The starting design is an antibody Fv modelled against the transcription modulator YdgT from Enterobacteriaceae, with loops from its heavy chain (HC) and light chain (LC) resting on a mostly helical surface. All structures here are computed models, and every binding outcome is a prediction drawn from them rather than a measurement.

Target sequence: MTVLDYLLKFRKISSLESLEKLFDHLNYSLTDTQEIVNMHRAADHRRAELVSGGKLFDVGQVPKSVWRFVQ

Starting design: VH: QVQLVQSGAEVKKPGASVKVSCKASGYTSTRYAIHWVRQAPGQGLEWMGTILFLLGVTNYAQKFQGRVSMTRDTSTSTVYMELSSLRYEDTAVYYCARGKGGRGLFAPWYGPTVFHYWGQGTLVTVSS VL: QSVLTQPASVSGSPGQSITISCTGTSSEVSDDDFVSWYQQHPGKAPKLMIYEVSKRASGVSSRFSGSKSGNTASLTISGLQAEDEADYYCFSSLSPDRLVFGGGTKLTVL

Predicted structure:
């Protein structure tokens, strides 16, 4: 699955709590390095969207000012 | 709590390679970046590259592309920086540094980079 | 050359305030770019003083403050003390592969 494929899965989720549950499940169950990298990139992107009140950003378009809150 | 302990000083000849280690301790999340910054005698700070610790993904400064390699060993919490084809102007103190880390793996690349923690520095001297 | 320009040196007397500037080229320091400041005493590793333009790092005196206007960031030290004598560097991450320090400023306390 691509970064976008994982992002679309995460976009069905509207809270950070539910996102982290799905993320932890995927992080435990995935074994392929490229899948893990793609999933982690998508999860970070969705974390950024959720801390921005659910605003959607295109991949690569999240501002630096938002990334401060993904920590 | 977080400590970065680097390997000892090195003396190298031109054309050789050097590999400097940086061991993280004091426990933290594995979702952090390690940056390498060097400082030639009497000069300023120069960023060389960054490694995202968990998956070993790297970005290098253009100046060092082709000469620098950064790797990590997750079992020992250690990062390595190797600089090849050494020249006299590579004589410098080499620092590792990192931010606070967090849940985001890639946030260290896209957010405002900050160097919260620094290693003690490793002097590399290139002389014939 | 660094894209972040700092004065080579500044000086002040104990108790005074001083300001160290960090100026990018007109296209390189923007509203979305953040600046951090590092203090370095001779023979020591750098120490984080200010991050995200104006936030003080843990344990840093309130005498240190940061600001940014246009393409210029400023570090201000009030109530200058002898221990403030050091080199100061600004820093910004322009892109994932372009992380840049300023050239550094030597602060002398007279």
């Amino acid at each position: 699955m691509t970064v976008l494929d994982y992002l679309l899965k995460f976009r069905k989720i509207s809270s950070l709590e539910s996102l982290e549950k799905l993320f932890d499940h995927l992080n435990y169950s995935l074994t392929d390095t490229q899948e893990i990298v793609n999933m982690h990139r998508a999860a970070d992107h969705r974390r950024a969207e959720l801390v921005s009140g659910g605003k959607l950003f295109d991949v690569g378009q999240v501002p630096k000012s938002v990334w401060r809150f993904v920590q | 709590q977080v400590q970065l302990v680097q390997s000892g000083a090195e003396v190298k000849k031109p054309g050789a390679s050097v590999k400097v280690s940086c061991k993280a301790s004091g426990y933290t999340s594995t979702r952090y970046a390690i940056h390498w910054v060097r400082q030639a005698p009497g000069q300023g700070l120069e960023w060389m590259g960054t490694i995202l610790f968990l998956l070993g993904v790297t970005n290098y400064a253009q100046k060092f592309q082709g000469r620098v390699s950064m790797t990590r060993d997750t079992s020992t919490s250690t990062v390595y920086m190797e600089l090849s084809s050494l020249r006299y102007e590579d004589t410098a103190v080499y620092y590792c540094a990192r931010g606070k880390g967090g849940r985001g793996l890639f946030a260290p690349w896209y957010g405002p980079t900050v160097f919260h923690y620094w290693g003690q520095g490793t002097l590399v001297t290139v002389s014939s | 050359q660094s894209v972040l320009t700092q004065p080579a040196s500044v000086s002040g007397s104990p108790g005074q305030s001083i300001t160290i500037s960090c100026t990018g080229t007109s296209s390189e320091v923007s509203d979305d770019d953040f600046v951090s400041w590092y203090q370095q005493h001779p023979g020591k590793a750098p120490k984080l003083m200010i991050y995200e333009v104006s936030k003080r790092a843990s344990g840093v005196s309130s005498r240190f403050s940061g600001s940014k206007s246009g393409n210029t960031a400023s570090l201000t030290i009030s109530g200058l003390q002898a221990e403030d004598e050091a080199d100061y560097y600004c820093f910004s991450s322009l892109s994932p592969d372009r992380l840049v320090f300023g050239g550094g400023t030597k602060l002398t306390v007279l």

Numbering is sequential along each chain, not by an antibody scheme. CDR-H3 spans much of the site: HC Arg103 forms a salt bridge with target Glu20, HC Leu105 lies against target His40, and HC Phe106 covers target His40 and Arg41. The backbone at HC positions 105 and 106 hydrogen-bonds to target Asp44. Further along, HC Ala107, Tyr110 and Pro112 meet target Val70, Trp67 and Arg68, respectively. From the other heavy-chain loops, HC Arg31 rests on target Phe23, and HC Leu55 on target Ile36 and Val37.

The light chain gathers around target Lys64, Ser65 and Arg68. LC Phe34 lies across that patch, while LC Asp33 and Glu52 pair with its positive charges.

The first design carries LC p.Ser93Asn in CDR-L3, and the mutation is expected to help. Serine and asparagine both hydrogen-bond to target Lys64 through their backbone, so the contacts do not explain the gain. LC Asn93 is carried forward.

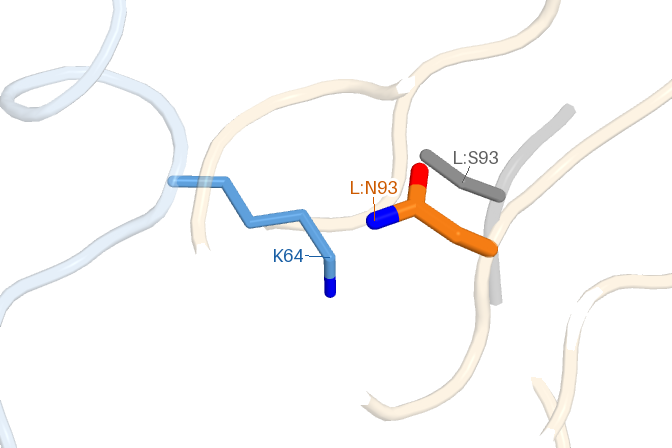
LC p.Ser93Asn beside target Lys64, with the old side chain gray, the new one orange and the target blue, as in all the close-ups. In every panel, a dashed line is a polar contact in that particular model; the text counts only contacts that most of the models share.

With HC p.Pro112Val in CDR-H3, computed binding goes down relative to the best design so far. Proline sits against target Lys64 and Arg68, whereas valine meets Trp67 instead. LC Asp32 loses contacts with target Pro63 and the Lys64 backbone, although LC Asp33 gains a salt bridge to target Arg68 and the HC Arg103 backbone bonds to target Arg47. The proline ring may hold the loop in a shape that suits both chains, and it stays.

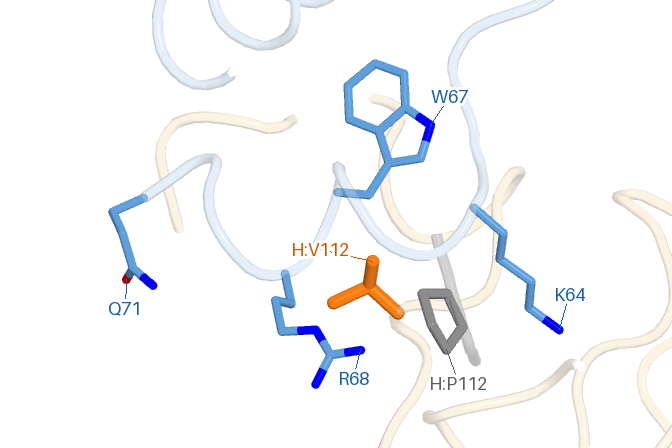
HC p.Pro112Val with target Lys64, Trp67, Arg68 and Gln71.

HC p.Arg103Tyr, also in CDR-H3, is predicted to be tolerated, with about the same result. In the best design so far, the arginine only grazes target Glu20, Arg47 and Gln71. Tyrosine settles against Arg47 and Gln71 and adds a hydrogen bond between its backbone and that of Gln71. The closer contact brings no clear advantage, so arginine remains.

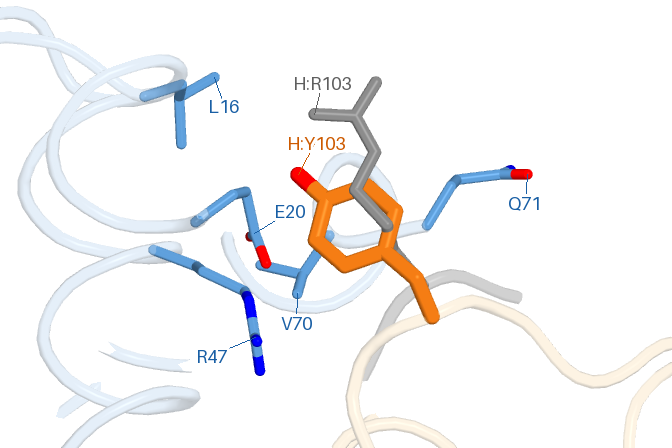
HC p.Arg103Tyr among target Leu16, Glu20, Arg47, Val70 and Gln71.

The CDR-H3 mutation HC p.Tyr110Asn leaves computed binding essentially level. Asparagine keeps the contact with target Trp67 but gives up tyrosine's hydrogen bond to target Arg41, and HC Ala107 slips off Trp67. Neither that bond nor the aromatic ring appears essential in this design. The mutation is not adopted.

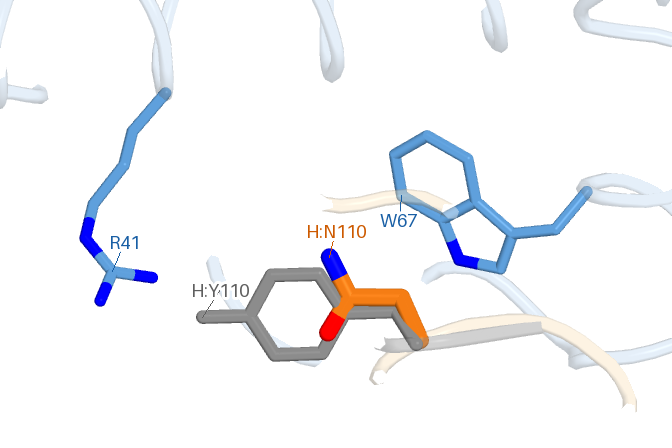
HC p.Tyr110Asn next to target Arg41 and Trp67.

A design with LC p.Phe34Ile in CDR-L1 is inferior by the score. Phenylalanine spans target Lys64, Ser65 and Arg68, but isoleucine reaches only Ser65. Packing also lapses between HC Ala107 and target Trp67, HC Pro112 and target Lys64, and LC Asp32 and target Pro63. A flat ring probably supports the long lysine and arginine side chains better than a short, branched group does.

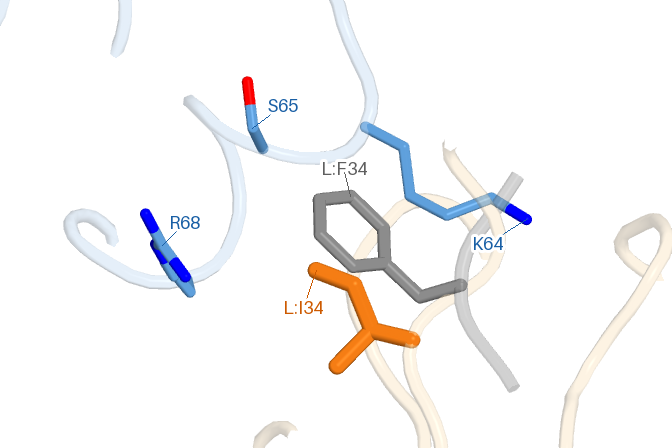
LC p.Phe34Ile with target Lys64, Ser65 and Arg68.

In CDR-H2, HC p.Leu55Pro is neither favored nor disfavored by the calculation. Leucine covers target Ile36, Val37 and His40, while proline just brushes His40. HC Leu54 takes up packing against that histidine, HC Arg31 gains a salt bridge to target Glu20, and HC Arg103 forms a backbone bond with target Val70, though LC Asp32 loses contacts. These shifts may roughly cancel, and leucine is retained.

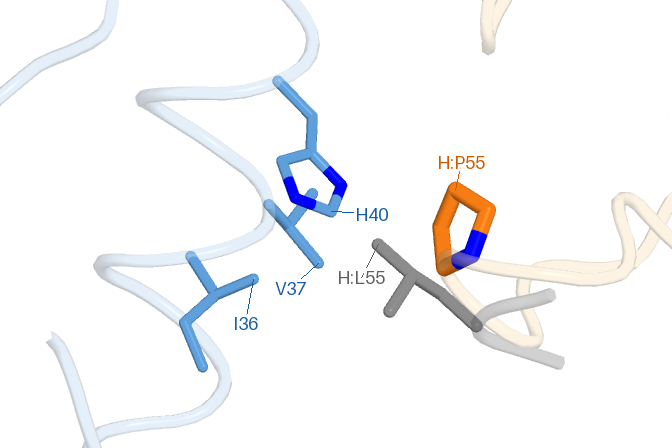
HC p.Leu55Pro beside target Ile36, Val37 and His40.

HC p.Gly104Ala adds a methyl group to CDR-H3, and computed binding goes up. Glycine makes only faint contact with target Asp44, Arg47 and Val70, whereas alanine forms a main-chain hydrogen bond with the backbone of target Gln71. HC Val57 now meets target Val37, and HC Arg103 reaches target Phe23 and pairs with Asp24. HC Arg31 leaves Phe23 and also escapes the like charge of target Arg47. Alanine is less flexible than glycine and may steady the loop. It joins LC Asn93 in the best design so far.

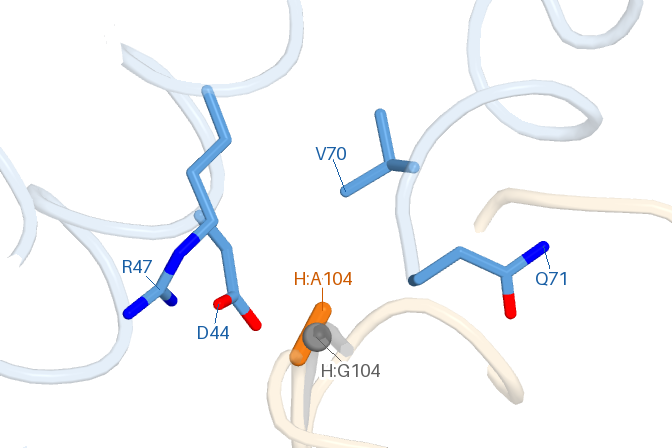
HC p.Gly104Ala with target Asp44, Arg47, Val70 and Gln71.

Nearby, HC p.Phe106Met is predicted to be severely damaging. Methionine keeps the backbone bond to target Asp44 and lies against Arg41 and Asp44, but lacks the ring's contact with His40. HC Tyr110 loses its bond to target Arg41, HC Val57 leaves target Val37, and HC Arg31 replaces HC Arg103 on target Phe23. The rigid ring seems to seat the loop on this helix in a way that a flexible chain cannot.

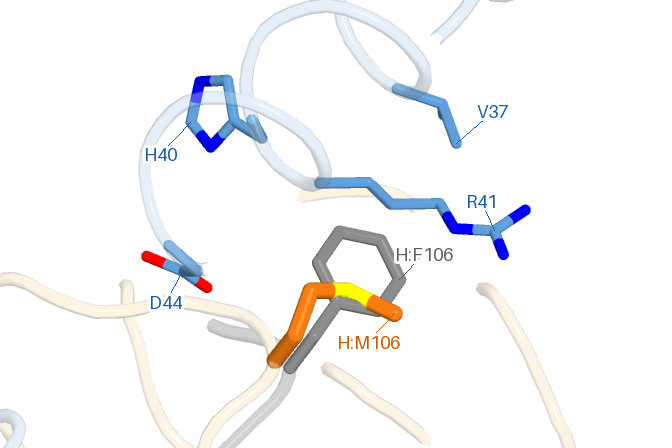
HC p.Phe106Met against target Val37, His40, Arg41 and Asp44.

At the preceding position, HC p.Leu105Asp gives a design that is superior by the score. Where leucine simply leans on target His40, aspartate hydrogen-bonds to it, and the backbone bond to target Asp44 survives. The new bond plausibly outweighs the cost of placing a negative charge near Asp44. Elsewhere, HC Arg31 returns to target Phe23, HC Arg103 moves from target Glu20 and Phe23 to Gln71, and HC Leu55 leaves target Ile36. HC Asp105 is kept alongside HC Ala104 and LC Asn93.

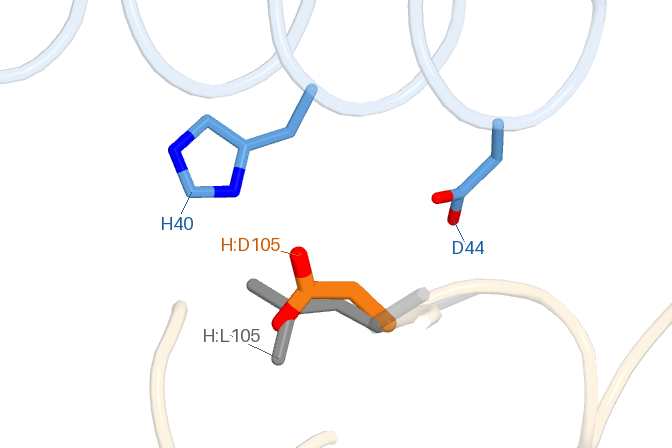
HC p.Leu105Asp beside target His40 and Asp44.

The calculation strongly disfavors HC p.Leu52Ile in CDR-H2. The leucine has no consistent contact with the target, and the mutant cannot be placed reliably, so contacts offer no explanation. Branching closer to the backbone might disturb the loop's shape, but that is conjecture.

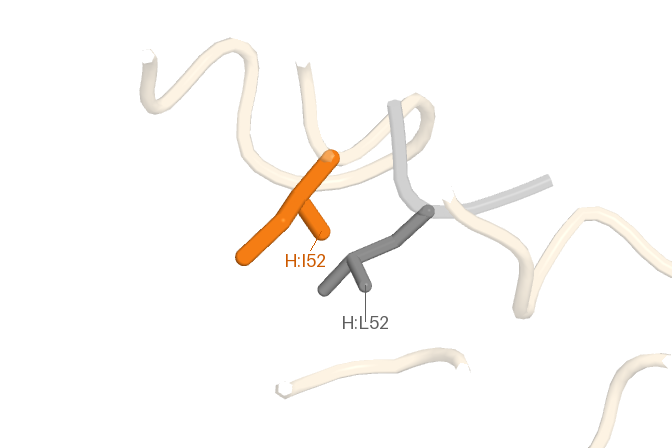
HC p.Leu52Ile, with no target residue near enough to be drawn.

LC p.Phe34Arg is expected to hurt a great deal. It removes the ring that lies across target Lys64, Ser65 and Arg68, and the resulting complex is too uncertain for new contacts to be read. A positive charge facing an already positive patch is a likely additional burden.

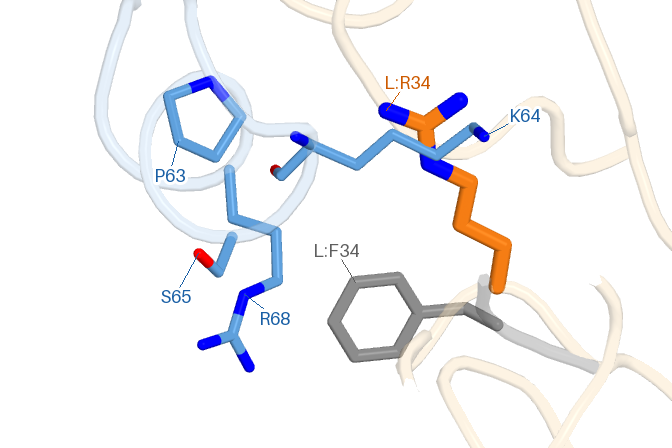
LC p.Phe34Arg laid onto the earlier design's pose, with target Pro63, Lys64, Ser65 and Arg68.

With HC p.Arg31Tyr in CDR-H1, computed binding drops sharply. Arginine rests on target Phe23 in the best design so far. Tyrosine could in principle stack on that ring, but the model finds no dependable arrangement for the mutant, leaving the cause of the loss unclear.

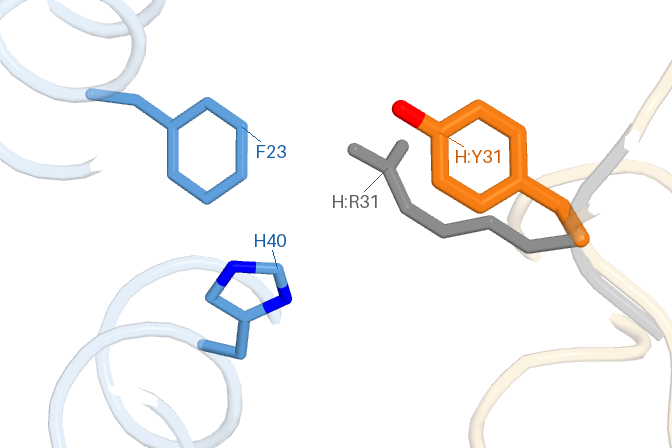
HC p.Arg31Tyr overlaid on the earlier design's pose, near target Phe23 and His40.

The design carrying HC p.Gly111Arg in CDR-H3 is far inferior by the score. Glycine lightly touches target Lys64 and Trp67, and the placement of the arginine design is unresolved. There may be too little room for a long side chain, particularly a positive one so close to Lys64.

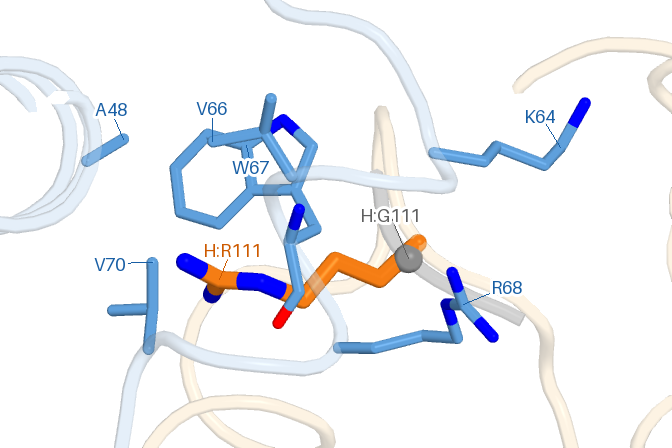
HC p.Gly111Arg laid onto the earlier design's pose, among target Ala48, Lys64, Val66, Trp67, Arg68 and Val70.

HC p.Ala107Met, in the same loop, is heavily disfavored by the calculation. Alanine sits just within reach of target Asp44, Trp67 and Val70. Methionine makes fuller contact with Trp67, while HC Arg31 comes away from target Phe23. These modest changes hardly account for so large a loss, though the extra bulk may strain the loop's fit.

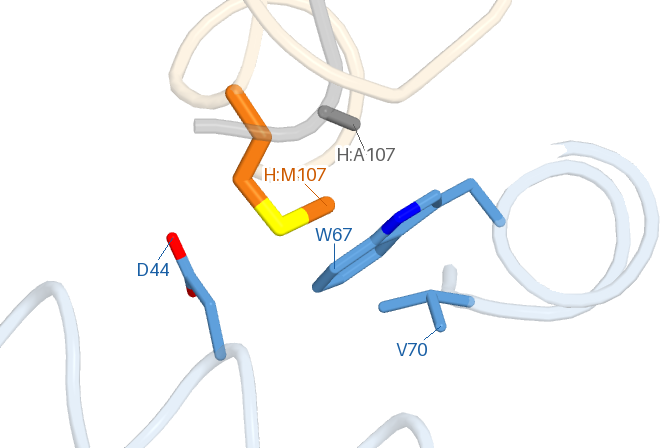
HC p.Ala107Met with target Asp44, Trp67 and Val70.

Back in CDR-H1, HC p.Arg31Lys is predicted to be very damaging. Lysine preserves the charge, but no trustworthy pose emerges to show whether it also keeps the contact with target Phe23. Taken with the tyrosine result, this suggests that neither charge nor a flat surface is enough alone. Arginine's guanidinium group offers both.

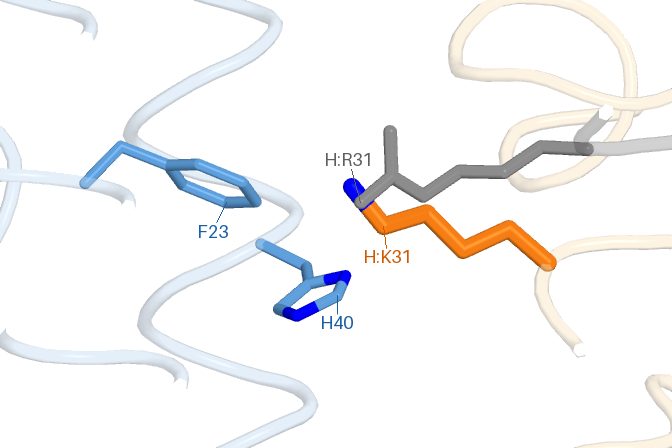
HC p.Arg31Lys near target Phe23 and His40.

LC p.Phe34Tyr adds a hydroxyl to the CDR-L1 ring, and computed binding goes down steeply. Tyrosine still covers target Lys64 and Ser65 but no longer Arg68. LC Glu52 also loses its packing against that arginine, and LC Asp32 its bond to the target Lys64 backbone. Since isoleucine and arginine fare poorly too, the site appears to prefer an unsubstituted, nonpolar ring.

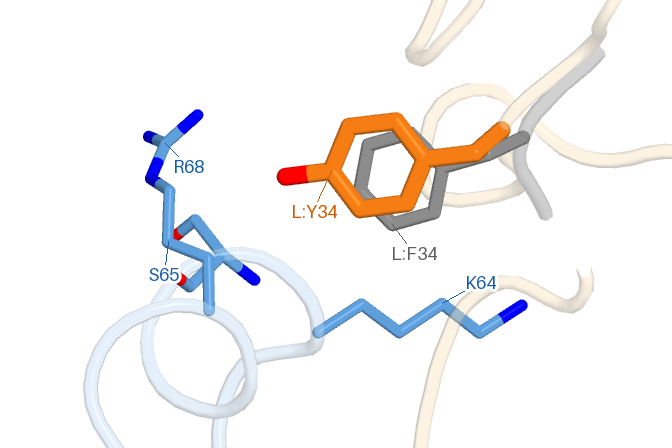
LC p.Phe34Tyr with target Lys64, Ser65 and Arg68, the old binder laid onto the new pose.

In CDR-H3, HC p.Tyr110His is expected to hurt badly. Tyrosine bonds to target Arg41 and lies against Trp67, while the histidine design has no reliable placement. Losing the Arg41 bond is unlikely to be the whole reason, because asparagine does without it in an earlier design. Histidine itself may fit poorly, or the loop may be less forgiving with HC Ala104 and Asp105 present.

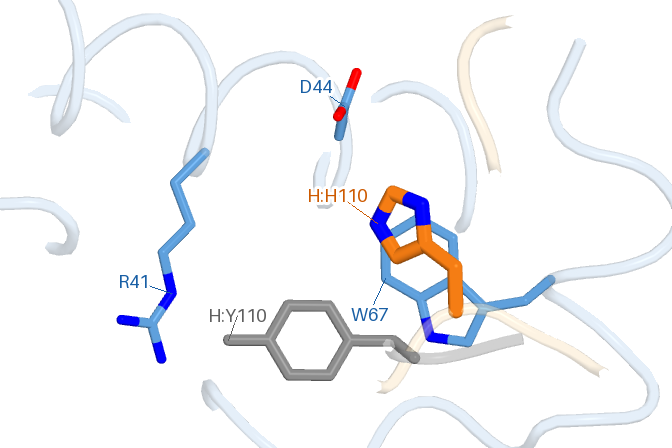
HC p.Tyr110His overlaid on the earlier design's pose, with target Arg41, Asp44 and Trp67.

HC p.Ala104Arg yields a design that is much inferior by the score. In the best design so far, alanine now only skims target Asp44, Val70 and Gln71. Arginine presses against Val70 and Gln71, but packing is lost between HC Arg103 and target Gln71, HC Phe106 and target Asp44, and HC Pro112 and target Lys64. A methyl group may be enough to steady this stretch, while a long, charged side chain displaces other parts of the loop.

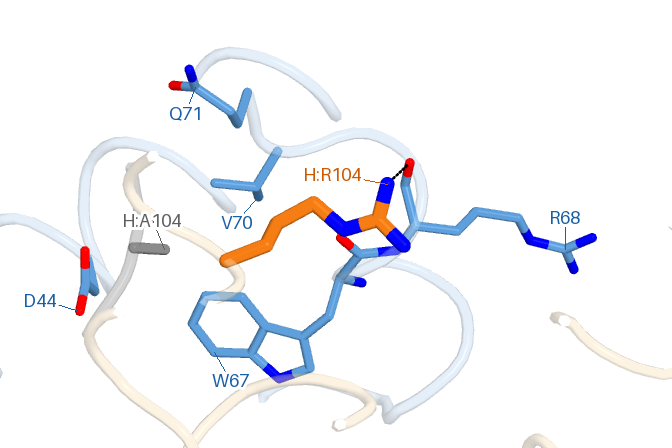
HC p.Ala104Arg among target Asp44, Trp67, Arg68, Val70 and Gln71.

The best design overall is LC p.Ser93Asn + HC p.Gly104Ala + HC p.Leu105Asp. Its computed binding is far better than that of the starting design, and its interface is modelled with confidence.

Final design: VH: QVQLVQSGAEVKKPGASVKVSCKASGYTSTRYAIHWVRQAPGQGLEWMGTILFLLGVTNYAQKFQGRVSMTRDTSTSTVYMELSSLRYEDTAVYYCARGKGGRADFAPWYGPTVFHYWGQGTLVTVSS VL: QSVLTQPASVSGSPGQSITISCTGTSSEVSDDDFVSWYQQHPGKAPKLMIYEVSKRASGVSSRFSGSKSGNTASLTISGLQAEDEADYYCFSNLSPDRLVFGGGTKLTVL

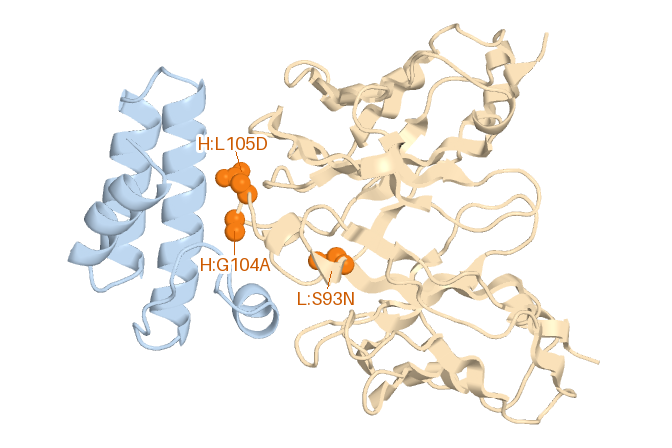
The whole final complex, with the target pale blue, the binder pale orange and the side chains that differ from the start as orange spheres.

The predictions favor a binder that holds two helical patches of YdgT together. At target His40, Arg41 and Asp44, they prefer an aromatic ring at HC Phe106 and a short hydrogen-bonding side chain at HC Asp105, with the backbone of both bonded to Asp44. At target Lys64, Ser65 and Arg68, they prefer the plain ring of LC Phe34 and the rigid HC Pro112. The acidic LC Asp32, Asp33 and Glu52 complement this positive patch, though their contributions are untested, and asparagine is favored over serine at LC position 93.

Around these anchors, the calculation favors arginine at HC position 31 facing target Phe23, and small residues within CDR-H3: HC Ala104, Ala107 and Gly111. There is some latitude in earlier designs, where HC Pro55, Tyr103 and Asn110 are each tolerated. The changes to avoid are long side chains at the small CDR-H3 positions, histidine at HC position 110, and replacement of either phenylalanine anchor. Chemical similarity is no safeguard: tyrosine for LC Phe34, lysine for HC Arg31 and isoleucine for HC Leu52 all carry large predicted losses.